# Editing a nanobody against the small subunit of exodeoxyribonuclease 7

The starting design is a 119-residue nanobody that sits against a helical surface of the exodeoxyribonuclease 7 small subunit from Actinomycetes. Every structure and change in binding here is computed, not measured.

Target: MTPSSKDAPSTAQRAASYESARDELAEVVARLEAGGLSLDESLTLWERGEKLAAICTRFLDGARERVEQALRTAPDSGAADAGGDEPEA

Starting design: EVQLVESGGGLVKPGGSLRLSCAASGFTSSDYDMFWFRQAPGKEREFVSAISSGGRTLYADSVKGRFTISRDNAKNSLYLQMNSLRAEDTAVYYCVTLMSTSDESYVYWGQGTLVTVSS

In silico complex, binder last:
């Protein structure tokens, strides 16, 4: 069955994928830092860690961008100007 | 031709400092992940530190807080600043680069530089 109904992941799916990658990255990092690995094992884990870090970085960059866009387009909510009017552009 | 040449090793007392250098040639080192590995007598090679092409760093627990990896792109060089040295840091230190493609990974080593930490 082709999952054509999931062309783009939702915000919740992106967060879950980030959390999974973050948790695995923590395990990979811990294994590398603890030592006791052969050269080949160390380099394999390093490559895996870099892929996981890229996933995490993409998520964090995307979240930052979404927050910045929302701040640019959001009207001031009540904290600084309680009038609630729409300022003329 | 890819070459990695380490230098800066020597004899130092516990608590001392050394700075290792790795001169890279035949490639642009800032495009690749770079590593320090070490091999103590009678032991297998072990990971010491890494710096990714994007500048992300990682350290083995045994050296964290004492060693700092860095690079100088203008000199095409990798460094390891080693502070608070201990006897267990005695080893040959190797500069390593990993050149990965989608299909293959190639690993290049330097000749190593000996660090001896002894009273």

Numbering runs sequentially along each chain and follows no antibody scheme.

The binder surrounds target W46 with D33 and F35 from CDR1 and A50, S52 and L58 from CDR2. Its framework residues F37 and W109 cover target L39, while CDR3 meets target L43 and E47. Salt bridges join binder R56 to target E50, and binder K64 to target E33.

Each trial edits the best design so far, called the parent sequence, and is compared with it.

## Trial 1

Is predicted binding lower or higher after D33S, G54S, M99R and V107L?

Prediction: Higher, and all four edits enter the parent sequence.

In CDR1, S33 keeps the aspartate's hydrogen bond and packing with target W46 but removes a negative charge near target E50. Binder L107 rests on target L43 as valine does, and positions 54 and 99 make no lasting contact before or after. Relief of repulsion is a plausible reason, though no edit is tested alone.

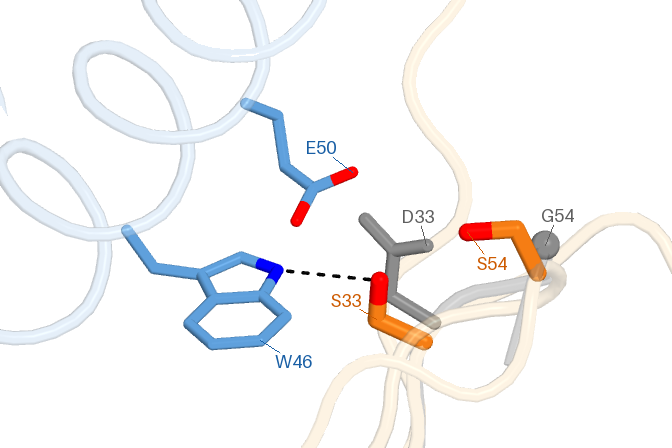
D33S and G54S with target W46 and E50, showing old side chains in gray, new ones in orange and target residues in blue. These views use one predicted model apiece and draw its polar contacts as dashes; the text goes by what most predictions agree on, which may be fewer bonds.

## Trial 2

Does combining L58N, L98D, S100N and L107D help or hurt?

Prediction: It hurts badly, and the parent sequence stays.

The variant has no reliable placement on the target. In the parent, L58 lies against target V29, L32, E33 and W46, L107 meets target L43, and L98 and S100 engage target E47. Polar replacements probably spoil the hydrophobic packing, and D98 may repel that glutamate.

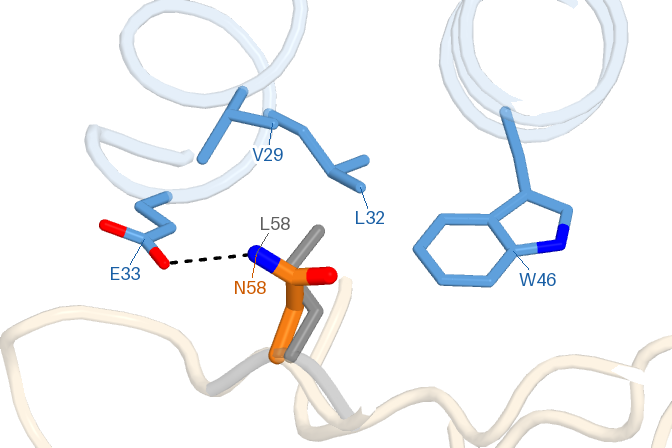
L58N with target V29, L32, E33 and W46.

## Trial 3

How does R56Y look for binding?

Prediction: Unremarkable, with modelled binding about the same, so R56 stays.

This CDR2 arginine forms a salt bridge with target E50 and leans on target A53. Tyrosine gives up both and only grazes target V29 and W46, which suggests that the salt bridge is dispensable.

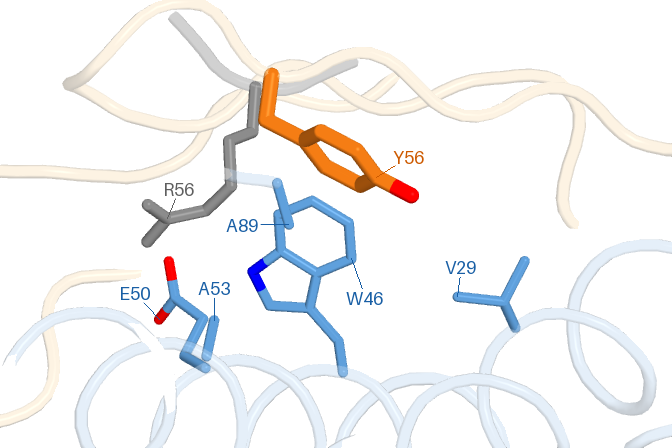
R56Y with target V29, W46, E50 and A53.

## Trial 4

Does L98I weaken the modelled interaction?

Prediction: Yes, severely, and L98 is retained.

In CDR3, leucine lies against target E47. Isoleucine meets target L43 instead, and binder S105 loses its hydrogen bond to target E47. The two side chains are equal in size, but isoleucine branches closer to the backbone, which may unsettle the loop.

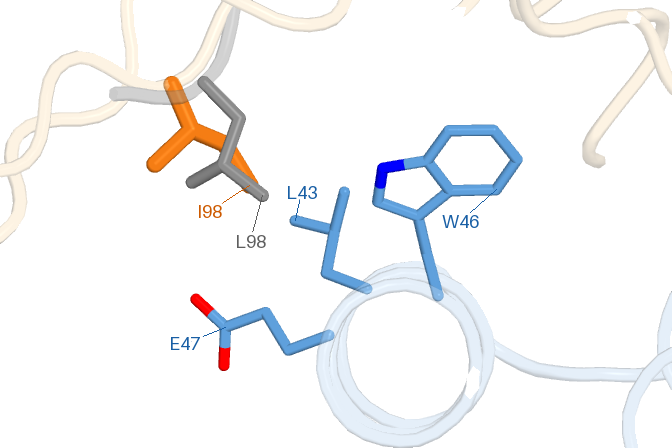
L98I with target L43, W46 and E47.

## Trial 5

What verdict describes the effect of R56H, L58I, S105F and L107V on predicted binding?

Prediction: Decline. It is steep, and the edits are dropped.

No dependable bound arrangement emerges. Phenylalanine lacks the hydroxyl that S105 offers target E47, histidine is a poor substitute in the salt bridge to target E50, and both leucine edits reshape hydrophobic contacts. Any of these could contribute.

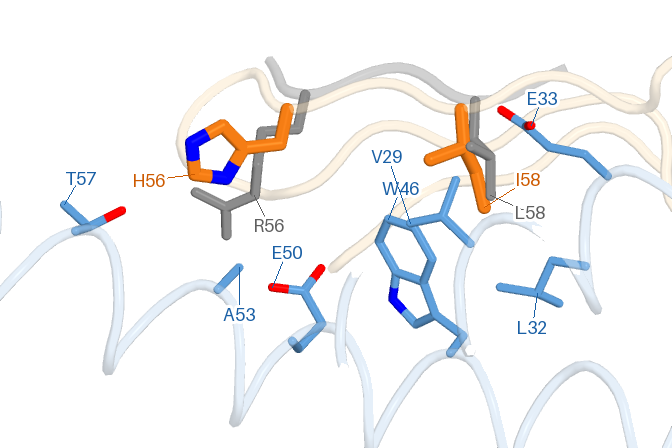
L58I and R56H with target residues including V29, L32, W46 and E50.

## Trial 6

Are I51E, S52Y, L58I and L98Y tolerated without loss of predicted affinity?

Prediction: No, much of it is lost, and the parent sequence stands.

In the parent, S52 and L58 lie against target W46, I51 brushes it, and L98 meets target E47. The variant cannot be placed with confidence. Bulky tyrosines may crowd the interface, but their effects cannot be separated from those of the other edits.

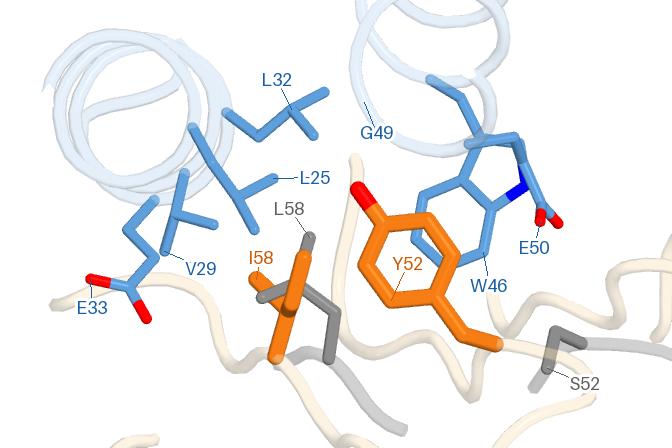
S52Y and L58I with target residues including V29, L32, W46 and E50.

## Trial 7

Is computed binding lower or higher after R99I?

Prediction: Lower, so R99 remains.

Neither side chain holds a steady contact with the target from this CDR3 position, so the contacts do not explain the result. An effect on loop shape, or the loss of positive charge near an acidic target, is possible.

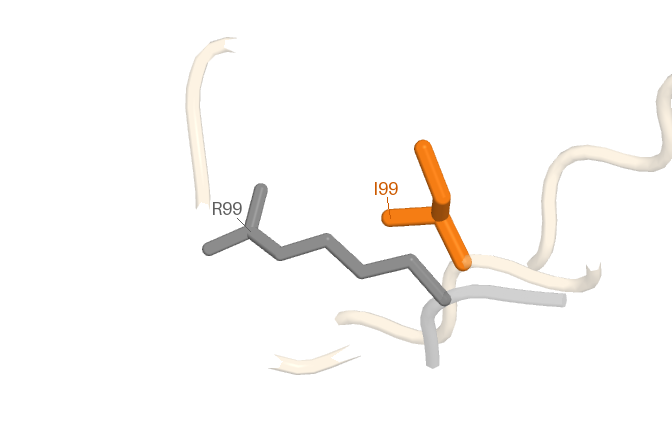
R99I, with no target residue close enough to be drawn.

## Trial 8

Does S52H help or hurt?

Prediction: It hurts greatly, and serine stays.

In CDR2, serine tucks against target W46. Histidine keeps that contact and also reaches target E50, while binder R56 loses its packing against target A53. The ring probably needs more room than this site offers: touching more of the target need not mean fitting it better.

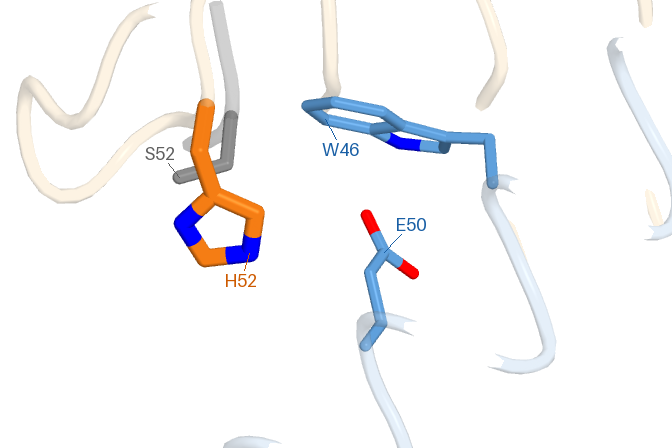
S52H with target W46 and E50.

## Trial 9

How does S52Q look for binding?

Prediction: Poor; expected binding deteriorates sharply, and the edit is discarded.

Serine's contact with target W46 gives way to an uncertain pose. Glutamine is polar and flexible, yet it fares as poorly as histidine, pointing to size as the likely shared problem.

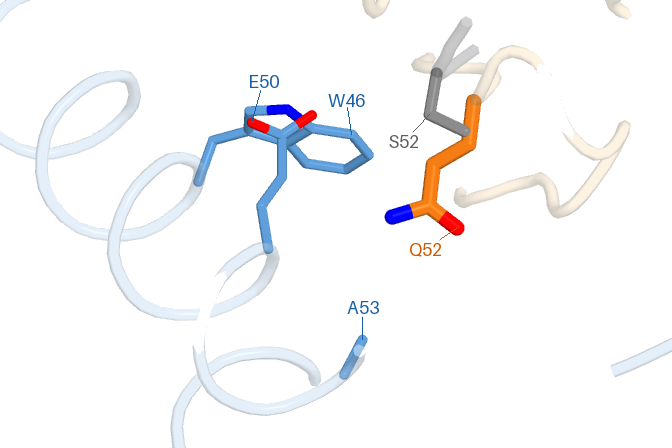
S52Q with target W46, E50 and A53.

## Trial 10

Do S53R, R56Y, L98P and S105G weaken the predicted interaction?

Prediction: Yes, and none is carried forward.

Target E47 loses its packing against binder L98 and its hydrogen bonds from S105 and S100, while P98 only skims target L43. The R56 salt bridge goes, and binder L58 leaves target V29. Target E50 gains a hydrogen bond from binder S33 and a faint touch from R53, apparently too little to compensate.

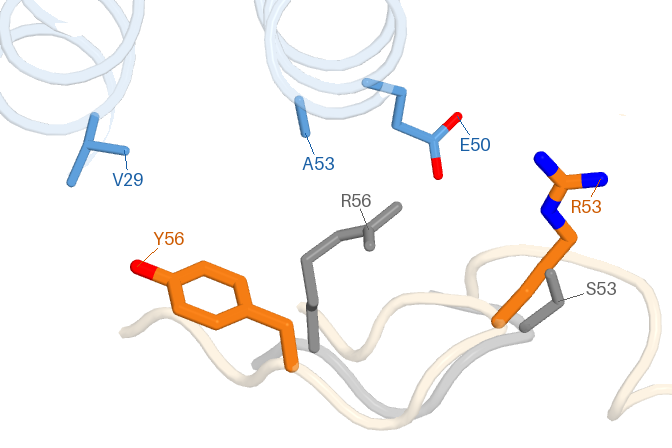
R56Y and S53R with target V29, E50 and A53.

## Trial 11

What does F35L bring to modelled binding?

Prediction: Improvement. L35 joins the parent sequence.

Phenylalanine at this CDR1 position touches target L43 and W46, whereas leucine touches only the tryptophan. The contacts alone do not explain the gain. A smaller, still hydrophobic side chain may let the surrounding surfaces settle together more comfortably.

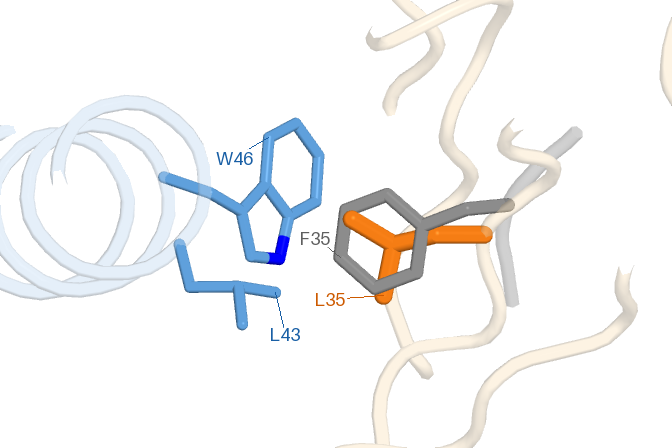
F35L with target L43 and W46.

## Trial 12

Can the binder take A50V, I51Y, S52T and R56L without losing predicted affinity?

Prediction: No, the loss is large, and the parent sequence is unchanged.

These CDR2 edits leave the binding pose unresolved. The small A50 and S52 sit directly against target W46, so branched replacements may crowd it. Binder position 51 also grows, and L56 cannot form a salt bridge with target E50, leaving no single edit to blame.

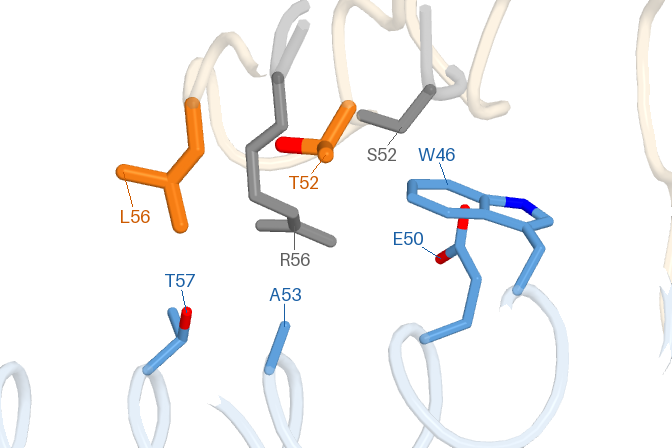
R56L and S52T with target W46, E50, A53 and T57.

## Trial 13

Is expected binding lower or higher after L35Y?

Prediction: Far lower, so L35 stays.

Leucine rests on target W46, but the tyrosine variant finds no convincing position. Phenylalanine does fit here in earlier designs, so the ring alone is an unlikely explanation. Tyrosine's added hydroxyl may clash or end up buried without a partner.

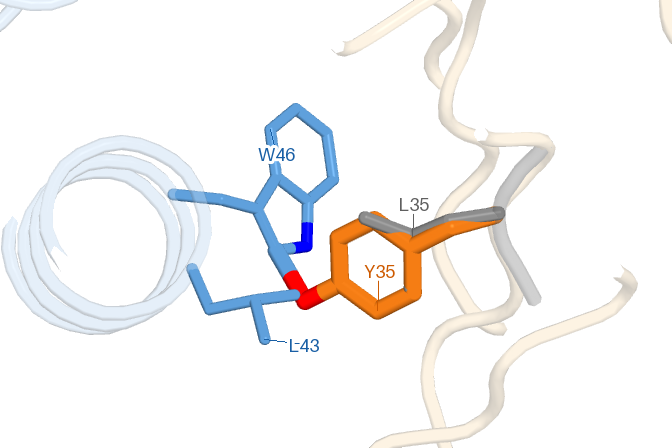
L35Y with target L43 and W46.

## Trial 14

Does I51V help or hurt?

Prediction: Neither, and the parent sequence keeps I51.

Both side chains make only glancing contact with target W46. Although it lies between binder A50 and S52, this CDR2 position seems peripheral enough to lose a carbon without consequence.

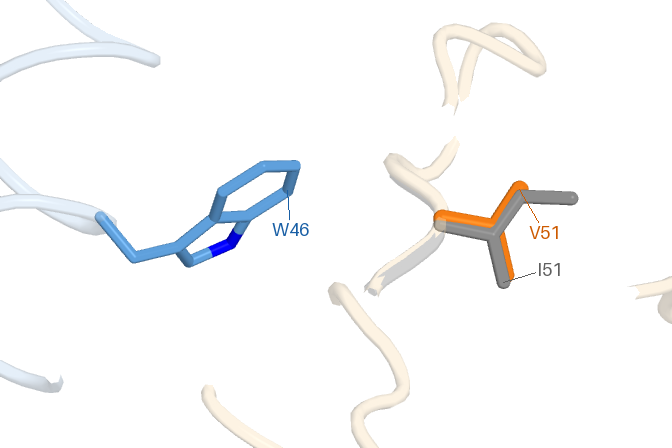
I51V with target W46.

## Trial 15

How does L58F look for binding?

Prediction: Poor; computed binding deteriorates, and L58 is kept.

Phenylalanine retains target V29 and W46 but loses target L32 and E33. Nearby, binder Y59 gains a backbone hydrogen bond to target E33, while R56 lets go of target E50 and A53. The larger ring seems to shift how CDR2 sits.

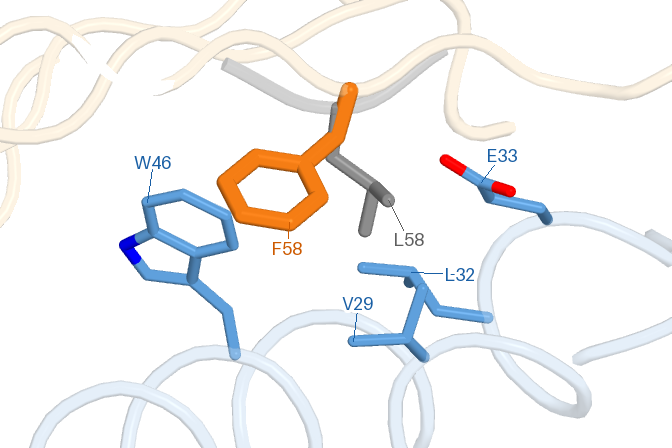
L58F with target V29, L32, E33 and W46.

## Trial 16

Do A50V, S52T, L98I and L107V weaken the computed interaction?

Prediction: Yes, drastically, and all are set aside.

The parent's side chains here lie against target W46, E47 and L43, whereas the variant has no trustworthy pose. Every replacement branches next to the backbone, which restricts how it can fit. L98I is very damaging alone and could account for the result.

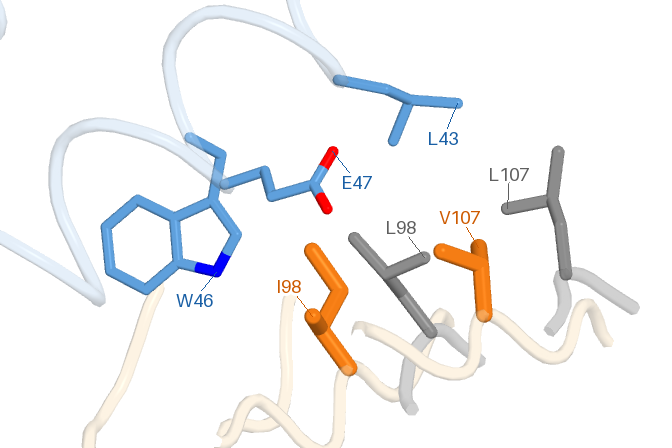
L98I and L107V with target L43, W46 and E47.

## Trial 17

What is the effect of L58V on predicted binding?

Prediction: None. With the two about level, leucine stays.

Valine loses contact with target E33 but still covers target V29, L32 and W46. Set beside L58F, this suggests that fitting the hydrophobic patch, including target L32, matters more than reaching the glutamate.

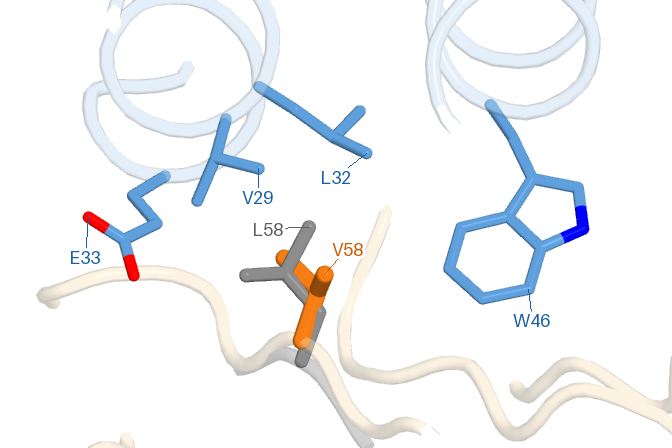
L58V with target V29, L32, E33 and W46.

## Trial 18

Are S54R, T101G, Y106E and L107G tolerated without loss of modelled affinity?

Prediction: No, it falls, and the parent sequence holds.

Of these binder residues, only L107 steadily touches the target, at L43, and glycine removes that contact. Binder L98 picks up target L43, but S100 loses its hydrogen bond to target E47. Lost packing and a floppier CDR3 are both plausible causes.

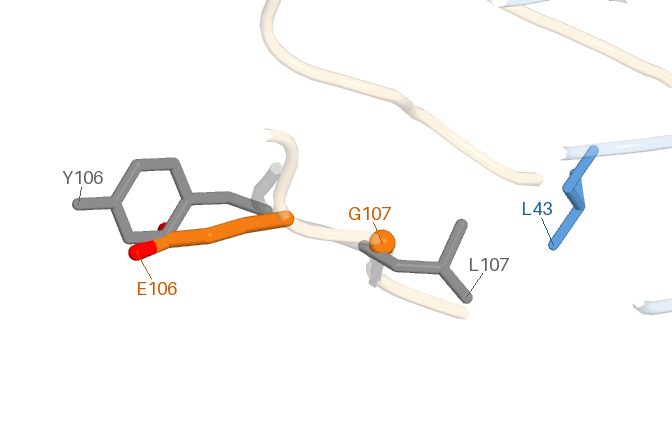
L107G and Y106E with target L43.

## Trial 19

Is predicted binding lower or higher after S54E?

Prediction: Neither; it is essentially the same, and S54 stays.

This CDR2 serine has no lasting target contact. Glutamate brings a negative charge near target E50 at no evident cost, perhaps because it can turn toward solvent.

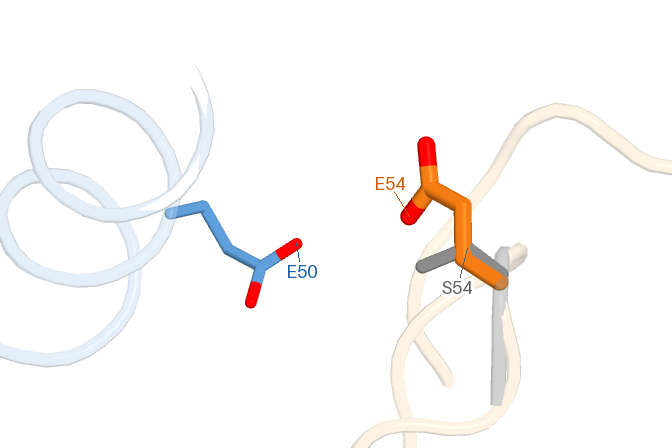
S54E with target E50.

## The final design

The best design carries D33S, F35L, G54S, M99R and V107L, from trials 1 and 11. Its predicted binding is far better than that of the starting design, and its interface is modelled with moderate confidence.

Final design: EVQLVESGGGLVKPGGSLRLSCAASGFTSSDYSMLWFRQAPGKEREFVSAISSSGRTLYADSVKGRFTISRDNAKNSLYLQMNSLRAEDTAVYYCVTLRSTSDESYLYWGQGTLVTVSS

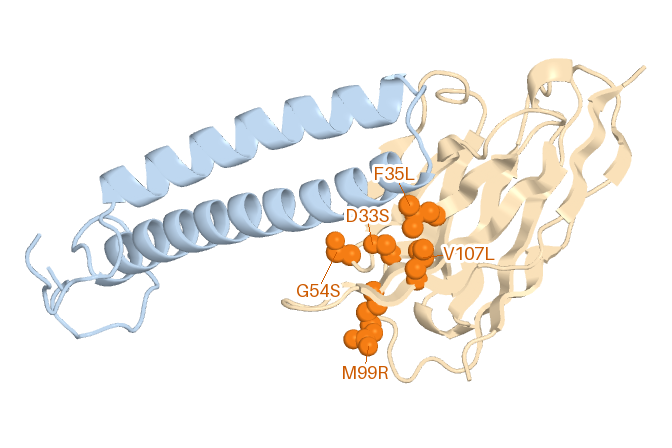
The final complex, with the target in pale blue, the binder in pale orange and side chains that differ from the start as orange spheres.

## What this target wants from a binder

The predictions favor a close, uncrowded fit around target W46: small residues at binder positions 33, 50 and 52, and leucine over an aromatic ring at 35. Position 58 suits leucine or valine, which also cover target V29 and L32.

In CDR3, they favor L98 with hydrogen-bonding serines at 100 and 105 against target E47, and a hydrophobic residue at 107 against target L43. Arginine beats isoleucine at 99 despite making no steady contact. Binder framework residues F37, F47, D61, K64 and W109 complete the interface, though no trial tests them.

Binder positions 51, 54 and 56 each tolerate the single edit tried there. The clearest things to avoid are bulk at 52, tyrosine at 35, isoleucine at 98 and, less severely, phenylalanine at 58. The preferences at 33, 50, 100, 105 and 107 are more tentative, because those positions change only alongside others.